The target is a STAS/SEC14 domain-containing protein from Alphaproteobacteria.

Target sequence: MPIRWTFDRSTRLVTATATGPVGIDDFNGYLREVAAEGCVGYQTIFSFQAAGVELGLKEIAALSQQAKDRVRDDVSDGRIALIAASDAEREMGAYFMQRMGTQRPCQIFDSMEEARAWLGLPPDPPTASRD

Starting binder sequence: NKSSLSFEEFIEALYEFAEEFDDPELRRELKDLIDFFEKIFRRVRESGDEFSEERMRRLTAVFMLFLIMIILNHLARQRRQ

The two are predicted to dock like this:
């Protein structure tokens, strides 16, 4: 499954990770699952780990149409934190955030800890005390 | 590999895609994002190191996410007005 995700209702957070090649059906499935769980409008941490997107022209057109359909059913203003691995990705994200302004805050981080801090979440609890 | 595009063909297709939207502000924002993506992609490709292809695929993934987010944001604003 190229997009794995979890949710936390107490913090209103979706955490998603994309690994390997990701296509439009993967994004659509992810968005459909998030909506089915009632997590539309949650803040999101989205991480790309060894992910690649190999899209052709046909997939771009299909993706645009599906995005339009989702806007009709889904409005979200939650902040989006992206975890990126390279300077090129960070540069792209900085450009994007400058263009988006305050409409939907989006920022790129090096780590989960920084992303959670920006979203106003407590640090990740140590998992060793529960396992 | 029937639908594979060269990078230059991919960029041209992206500009043609941006022209399909009726909103002039959305078209301008999409074209600006595509132009910036092209500049960064060329820089990564020209670096030529053993990681460059992986970096280009990841950069393309991030770009596509931002493209989607711009479109959704504009459509949501239009719907609310």
């Amino acid at each position: 499954m190229p997009i794995r995700w979890t949710f936390d209702r107490s913090t209103r957070l979706v955490t998603a990770t994309a690994t390997g090649p990701v296509g439009i059906d993967d994004f659509n499935g992810y968005l459909r699952e998030v909506a089915a769980e009632g997590c539309v409008g949650y803040q999101t941490i989205f991480s790309f780990q060894a992910a690649g997107v190999e899209l052709g022209l046909k997939e771009i057109a299909a993706l645009s149409q599906q995005a339009k359909d989702r806007v009709r059913d889904d409005v979200s203003d939650g902040r989006i934190a992206l975890i990126a691995a390279s300077d090129a990705e960070r540069e792209m994200g900085a450009y994007f955030m400058q263009r988006m302004g305050t409409q939907r805050p989006c920022q790129i981080f090096d780590s989960m800890e920084e992303a959670r801090a920006w979203l106003g979440l407590p640090p990740d609890p140590p998992t060793a005390s529960r396992d | 590999n029937k639908s594979s595009l060269s990078f230059e063909e991919f960029i041209e297709a992206l500009y043609e895609f941006a022209e399909e939207f009726d909103d002039p502000e959305l078209r301008r924002e999409l074209k600006d994002l595509i132009d910036f993506f092209e500049k960064i992609f060329r820089r990564v490709r020209e670096s030529g190191d053993e990681f460059s292809e992986e970096r280009m695929r990841r950069l393309t993934a991030v770009f596509m996410l931002f493209l989607i987010m711009i479109i959704l944001n504009h459509l949501a604003r239009q719907r609310r007005q």

All structures and effects described here come from computational prediction and may not match real binding.

## Round 1

Q: The starting binder has no reliable placement on the target. What does Phe21Met/Arg77Asp do, in its loop and third helix?

A: The pair is predicted to be neutral and is not kept. The placement stays uncertain, so no contacts can be compared.

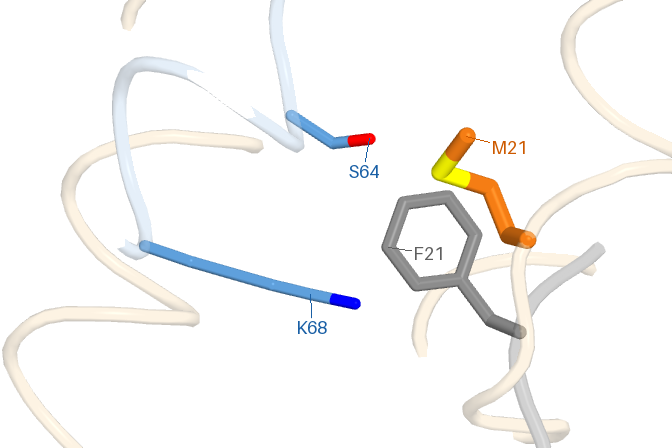
Phe21Met near the target's Ser64 and Lys68, with the old side chain gray, the new one orange and target residues blue. In every panel, a dashed line is a polar contact in that particular model; the description keeps to bonds found in a majority of the models.

## Round 2

Q: What about Arg58Trp/Ala76Ile, at two helix 3 positions with no known partners?

A: Predicted affinity decreases, and the parent sequence stays. With neither version docked convincingly, contacts offer no explanation.

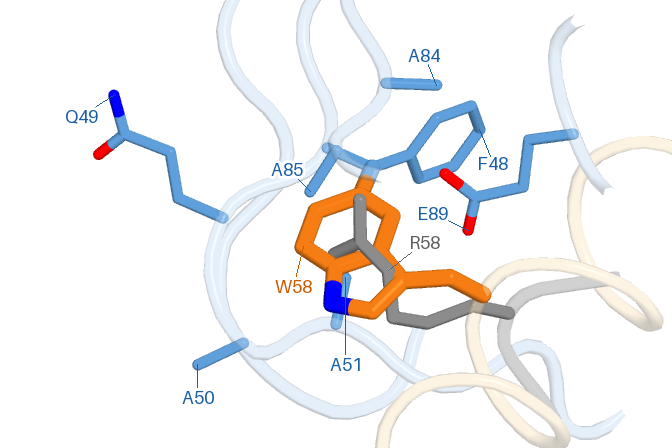
Arg58Trp near the target's Phe48, Gln49 and Glu89.

## Round 3

Q: Phe37 in helix 2 and Asn73 in helix 3 also lack known partners. How does Phe37Tyr/Asn73Asp fare?

A: It is a better predicted binder and becomes the parent sequence. A defined complex emerges, with Tyr37 against the target's Met92 and Asp73 grazing its Met100 and Gln103. Either substitution could be responsible.

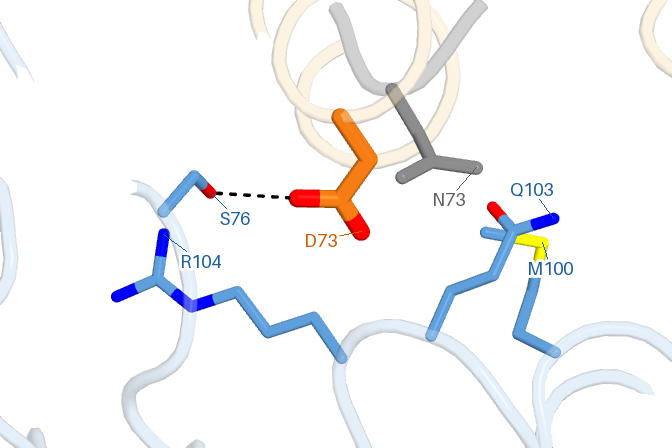
Asn73Asp beside the target's Met100 and Gln103.

## Round 4

Q: Tyr37 rests on the target's Met92, and Arg79 on its Val71. What follows from Tyr37Val/Arg79Tyr?

A: Predicted affinity decreases sharply, and the pair is dropped. The binder no longer docks reliably. Valine may be too short to replace the ring on Met92, though Tyr79 could contribute.

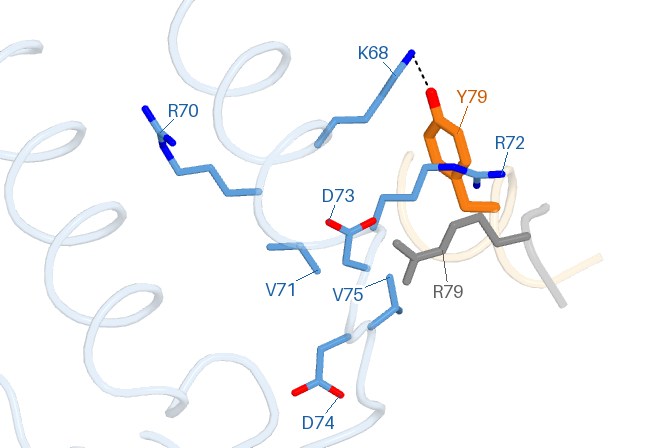
Arg79Tyr near the target's Arg70, Val71 and Asp73.

## Round 5

Q: Lys2, in a loop, has no lasting contact, while Ala61 in helix 3 meets the target's Phe48 and Val53. What does Lys2Asn/Ala61Leu do?

A: It is computed to be unfavorable and is set aside. The docking becomes uncertain, leaving the cause unclear.

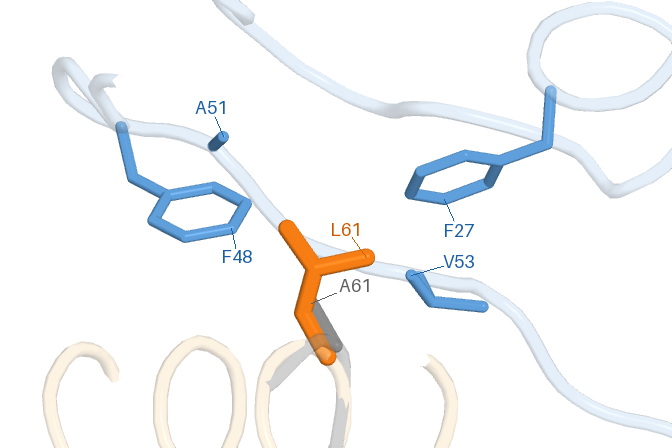
Ala61Leu near the target's Phe48 and Val53.

## Round 6

Q: In helix 3, Val62 touches the target's Glu89 and Leu72 its Ala67. How does Val62Leu/Leu72Asp compare?

A: Predicted affinity increases, and both carry forward. Leu62 additionally reaches the target's Phe48 and Met92, while Asp72 forms salt bridges with its Arg70 and Arg72. Fuller hydrophobic packing and complementary charge may both help.

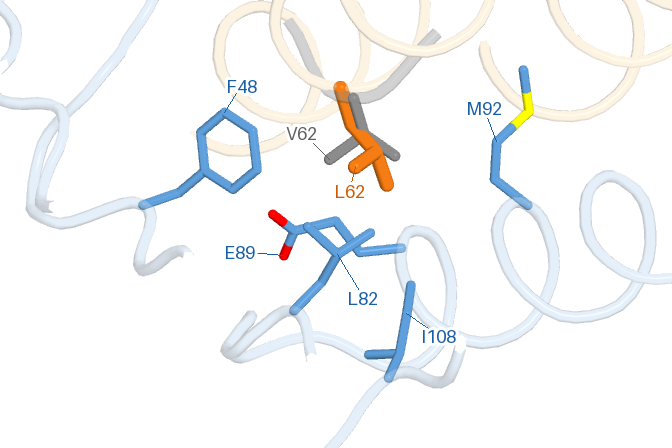
Val62Leu among the target's Phe48, Glu89 and Met92.

## Round 7

Q: Neither Glu29 in helix 2 nor Leu75 in helix 3 consistently touches the target. What comes of Glu29Gln/Leu75Phe?

A: The pair is predicted to be beneficial and joins the parent sequence. Gln29 lies against the target's Met100 and hydrogen-bonds to its backbone, while Phe75 leans on the target's Arg70. Both plausibly extend the interface.

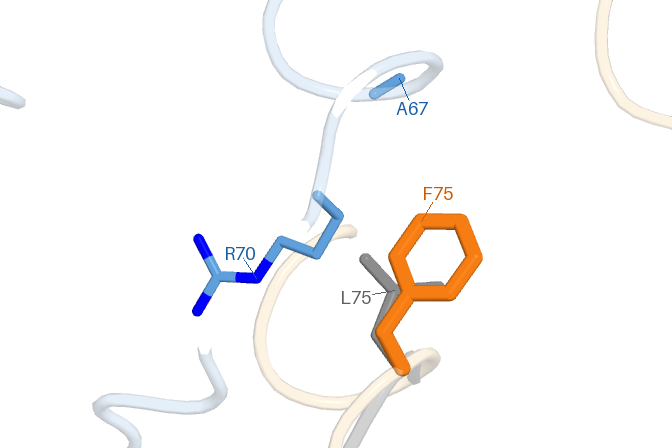
Leu75Phe beside the target's Ala67 and Arg70.

## Round 8

Q: In helix 1, Phe10 covers the target's Leu55 and Ile60, and Glu20 hydrogen-bonds to its Ser64. Phe63 and Phe75 meet the target's Met92 and Arg70, respectively. What does Phe10Glu/Glu20Ser/Phe63Gln/Phe75Arg do?

A: It is a poorer predicted binder and is discarded. Glu10 and Ser20 make only glancing contact, while Gln63 still meets Met92. Arg75 hydrogen-bonds to the target's backbone but brings positive charge near Arg70. Lost packing and repulsion are both plausible costs.

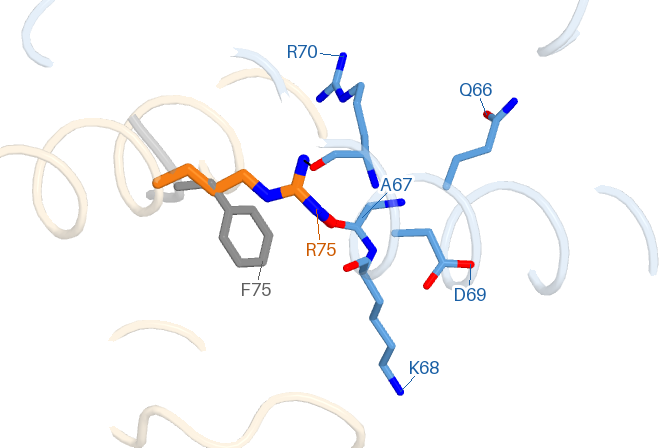
Phe75Arg near the target's Ala67 and Arg70.

## Round 9

Q: Lys2 brushes the target's Leu57, and Phe10 covers its Leu55 and Ile60. What about Lys2Trp/Phe10Tyr?

A: Predicted affinity is essentially unchanged, so the parent sequence stays. Trp2 contacts and hydrogen-bonds to the target's Glu54. Tyr10 keeps the ring's packing and bonds to the Leu55 backbone, but the binder's Leu5 loses its own bond there, perhaps cancelling the gains.

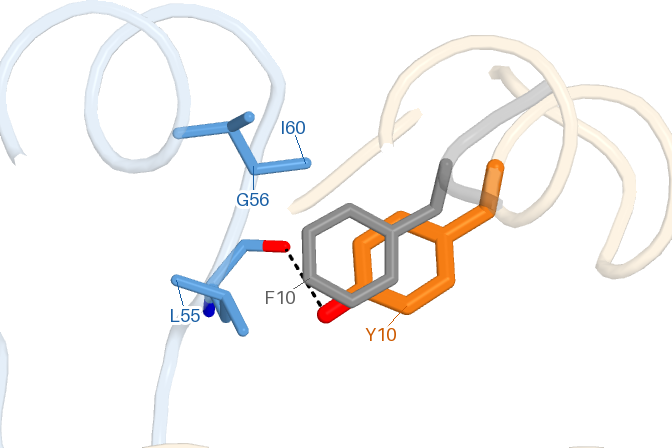
Phe10Tyr beside the target's Leu55, Gly56 and Ile60.

## Round 10

Q: Phe17 meets the target's Leu63 and Ser64, Thr60 its Val53, and Asp73 its Thr102. Asp73 and Arg80 both hydrogen-bond to the target's Gln103. How does Phe17Met/Thr60Trp/Asp73Val/Arg80Ser fare?

A: The set is predicted to be deleterious and is not kept. Met17 retains only Leu63, and Trp60 gains no partner despite its bulk. Val73 merely touches Gln103, and Ser80 disengages. Losing both hydrogen bonds may contribute.

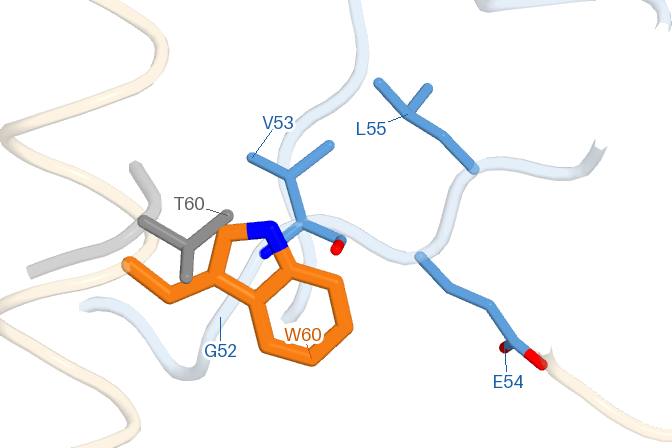
Thr60Trp near the target's Val53 and Leu55.

## Round 11

Q: Lys2 skims the target's Leu57, while Ile40 in helix 2 lies on its Ala88 and Glu91. What does Lys2Asn/Ile40Leu do?

A: Predicted affinity increases, and the pair is adopted. Leu40 keeps Glu91 and trades Ala88 for the target's Met92, a larger hydrophobic partner. Asn2 only grazes the target's Lys58, making Leu40 the likelier, though unproven, contributor.

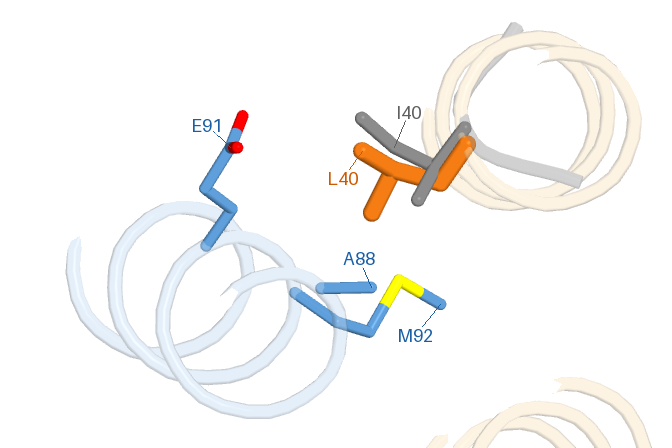
Ile40Leu beside the target's Ala88, Glu91 and Met92.

## Round 12

Q: Tyr37 rests on the target's Met92, and Asp72 now hydrogen-bonds to its Gln66. What follows from Tyr37Ile/Asp72Trp?

A: This is a much poorer predicted binder, and the parent sequence stands. Ile37 still touches Met92. Trp72 meets the target's Leu31 and Ala67 but forfeits the hydrogen bond, and several contacts near the binder's N-terminus vanish. As in round 4, losing the ring at 37 may also matter.

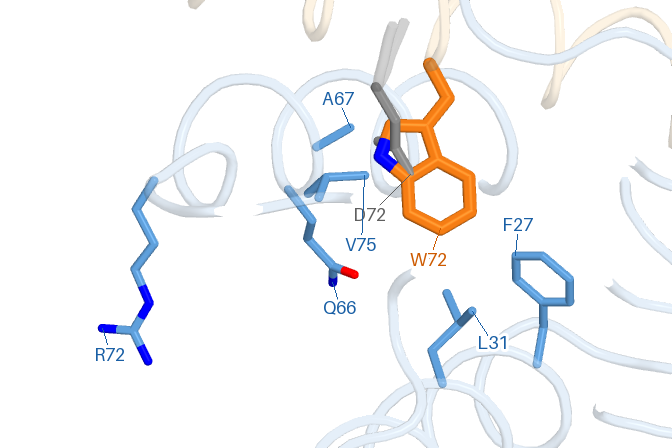
Asp72Trp near the target's Leu31, Gln66 and Ala67.

## Round 13

Q: In helix 1, Phe7 lies on the target's Leu55 and Leu14 on its Ile60. How does Phe7Lys/Leu14Gln compare?

A: It is computed to be strongly unfavorable and is dropped. The binder shifts, with Lys7 just reaching the target's Leu57 and Gln14 hydrogen-bonding to its Ser64. Polar side chains probably cannot hold this helix on the hydrophobic patch.

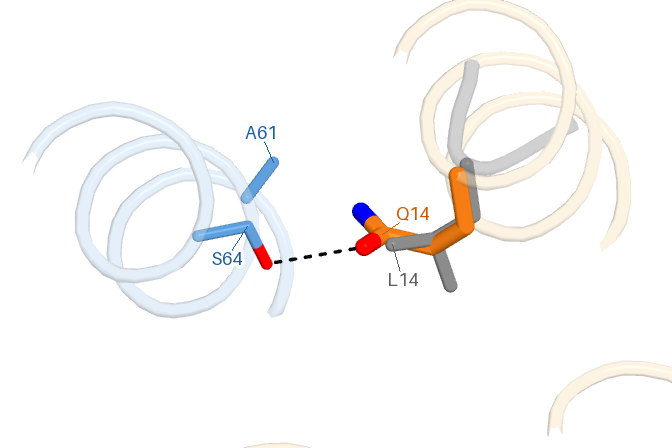
Leu14Gln near the target's Ala61 and Ser64, with the old binder overlaid on the new pose.

## Round 14

Q: Arg58 touches the target's Phe48 and forms a salt bridge with its Glu89. Phe66 nestles among the target's Leu82, Met92, Gly93 and Phe96. What does Arg58Ile/Phe66Trp do?

A: Predicted affinity decreases steeply, so neither is kept. No dependable complex remains. Isoleucine cannot make the salt bridge, and tryptophan may overfill the pocket; either could be decisive.

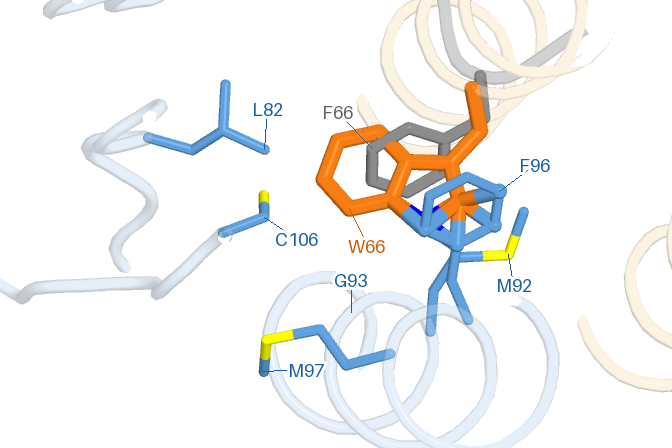
Phe66Trp among the target's Leu82, Met92, Gly93 and Phe96.

## Round 15

Q: Phe10 covers the target's Leu55 and Ile60, Phe36 its Met92 and Tyr95, and Ile68 its Ile24, Phe27 and Gln66. Gln78 has no regular partner. What about Phe10Gln/Phe36Ile/Ile68Met/Gln78Glu?

A: The combination is predicted to be deleterious and is discarded. On the target, Gln10 keeps only Leu55, Ile36 only Tyr95, and Met68 meets Phe27 and Leu63. Glu78 stays free. Thinner hydrophobic coverage is the likely cost.

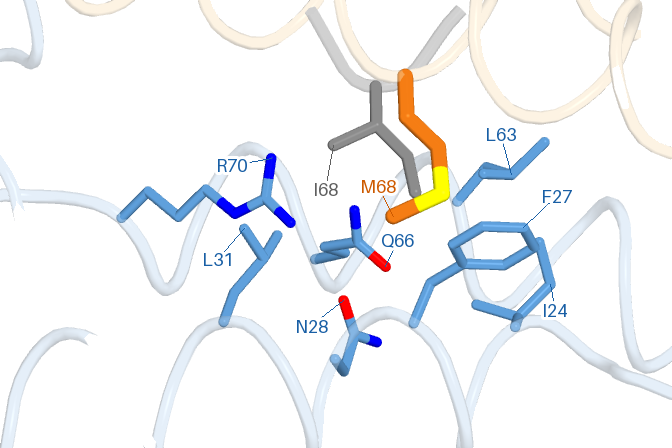
Ile68Met near the target's Ile24, Phe27 and Leu63.

## Round 16

Q: Ile34 makes no stable contact, while Ala61, Ile70 and Ile71 touch the target's Phe48, Phe96 and Ala67, respectively. How does Ile34Thr/Ala61Leu/Ile70Leu/Ile71Leu fare?

A: It is computed to be favorable, and all four carry forward. Leu61 adds the target's Ala51, Gly52 and Val53, Leu70 adds its Met100, and Leu71 moves to its Leu63. Thr34 remains unengaged. Broader packing probably helps. Both substitutions from round 5 now sit in the parent sequence, suggesting that their effects depend on context.

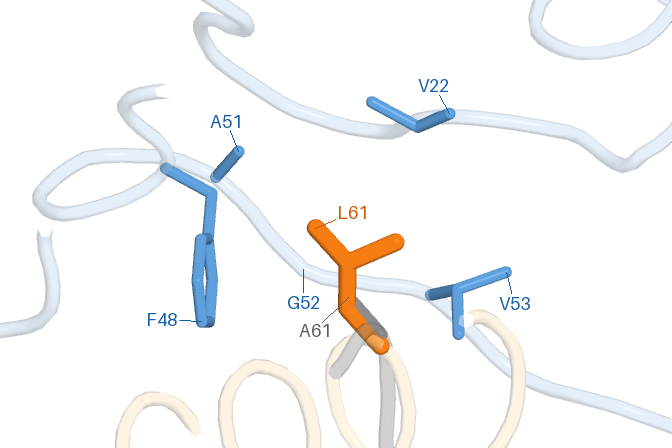
Ala61Leu among the target's Val22, Phe48, Ala51, Gly52 and Val53.

## Round 17

Q: Arg45 in helix 2 and Gln78 in helix 3 have no steady partners. What comes of Arg45Gln/Gln78Glu?

A: The pair is predicted to be neutral and is not adopted. Neither new residue engages the target, which probably explains the indifference.

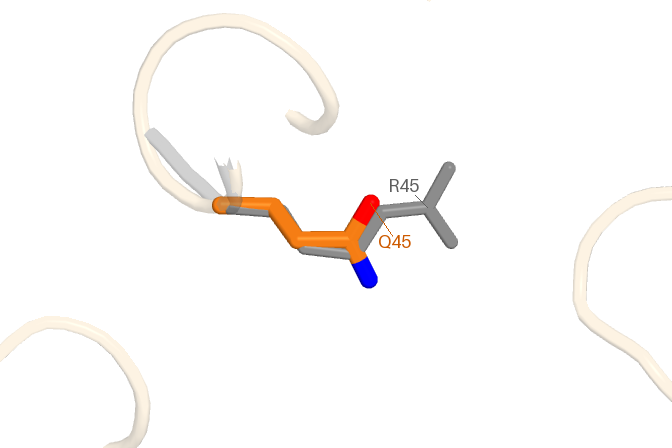
Arg45Gln, with no target residue close enough to draw.

## Round 18

Q: Ser4, in a loop, has no lasting contact. Leu14 meets the target's Ile60, Thr60 its Val53 and Leu55, and Leu65 its Phe27 and Phe46. What does Ser4Ile/Leu14Phe/Thr60Ser/Leu65Ile do?

A: Predicted affinity increases, and all four are kept. Ile4 stays free, Phe14 only skims the target's Ile60 and Leu63, and Ser60 and Ile65 keep the same partners. These contacts do not explain the gain. It may be indirect, as the binder's Leu33 and Tyr37 now reach the target's Phe96 and Leu55, respectively.

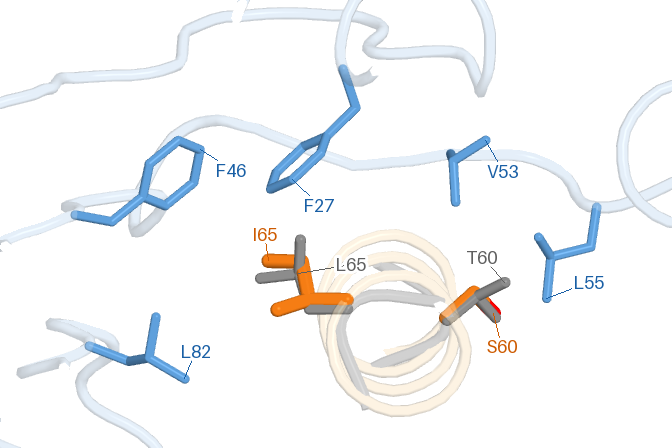
Leu65Ile/Thr60Ser beside the target's Phe27, Phe46, Val53 and Leu55.

## What the target wants

Round 18 yields the best design, a far better predicted binder than the start, with a confidently modelled interface.

Final binder sequence: NNSILSFEEFIEAFYEFAEEFDDPELRRQLKDLTDFYEKLFRRVRESGDEFSEERMRRLSLLFMIFLIMLLDDHFARQRRQ

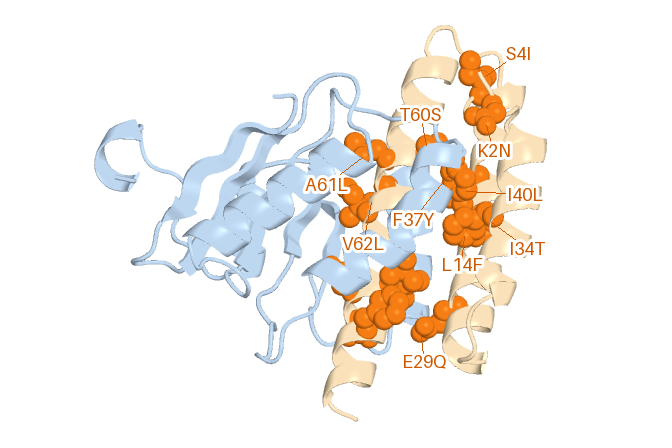
The final complex, with the target pale blue, the binder pale orange and side chains that differ from the start as orange spheres.

The predictions favor a hydrophobic face on the binder's third helix. Leu61 and Leu62 cover the target's Phe48, Met64, Ile65 and Ile68 gather around its Phe27, and Phe66, Met69 and Leu70 meet its Phe96. Beside these, they favor rings at binder positions 36 and 37 and leucine at 40 against the target's Met92. Helix 1 appears to need nonpolar bulk, including a ring at 10, over the target's Leu55 and Ile60.

Around this core, the predictions favor complementary charges: the binder's Arg58 with the target's Glu89, Asp72 with Arg70, and likewise Arg43 with Glu91 and Asp32 with Arg99, although positions 43 and 32 were never varied.

They disfavor designs with polar replacements on the hydrophobic face of helix 1, branched aliphatic residues at 37, arginine at 75, or tryptophan at 58, 60, 66 or 72. Because every round combines substitutions, these preferences remain inferences.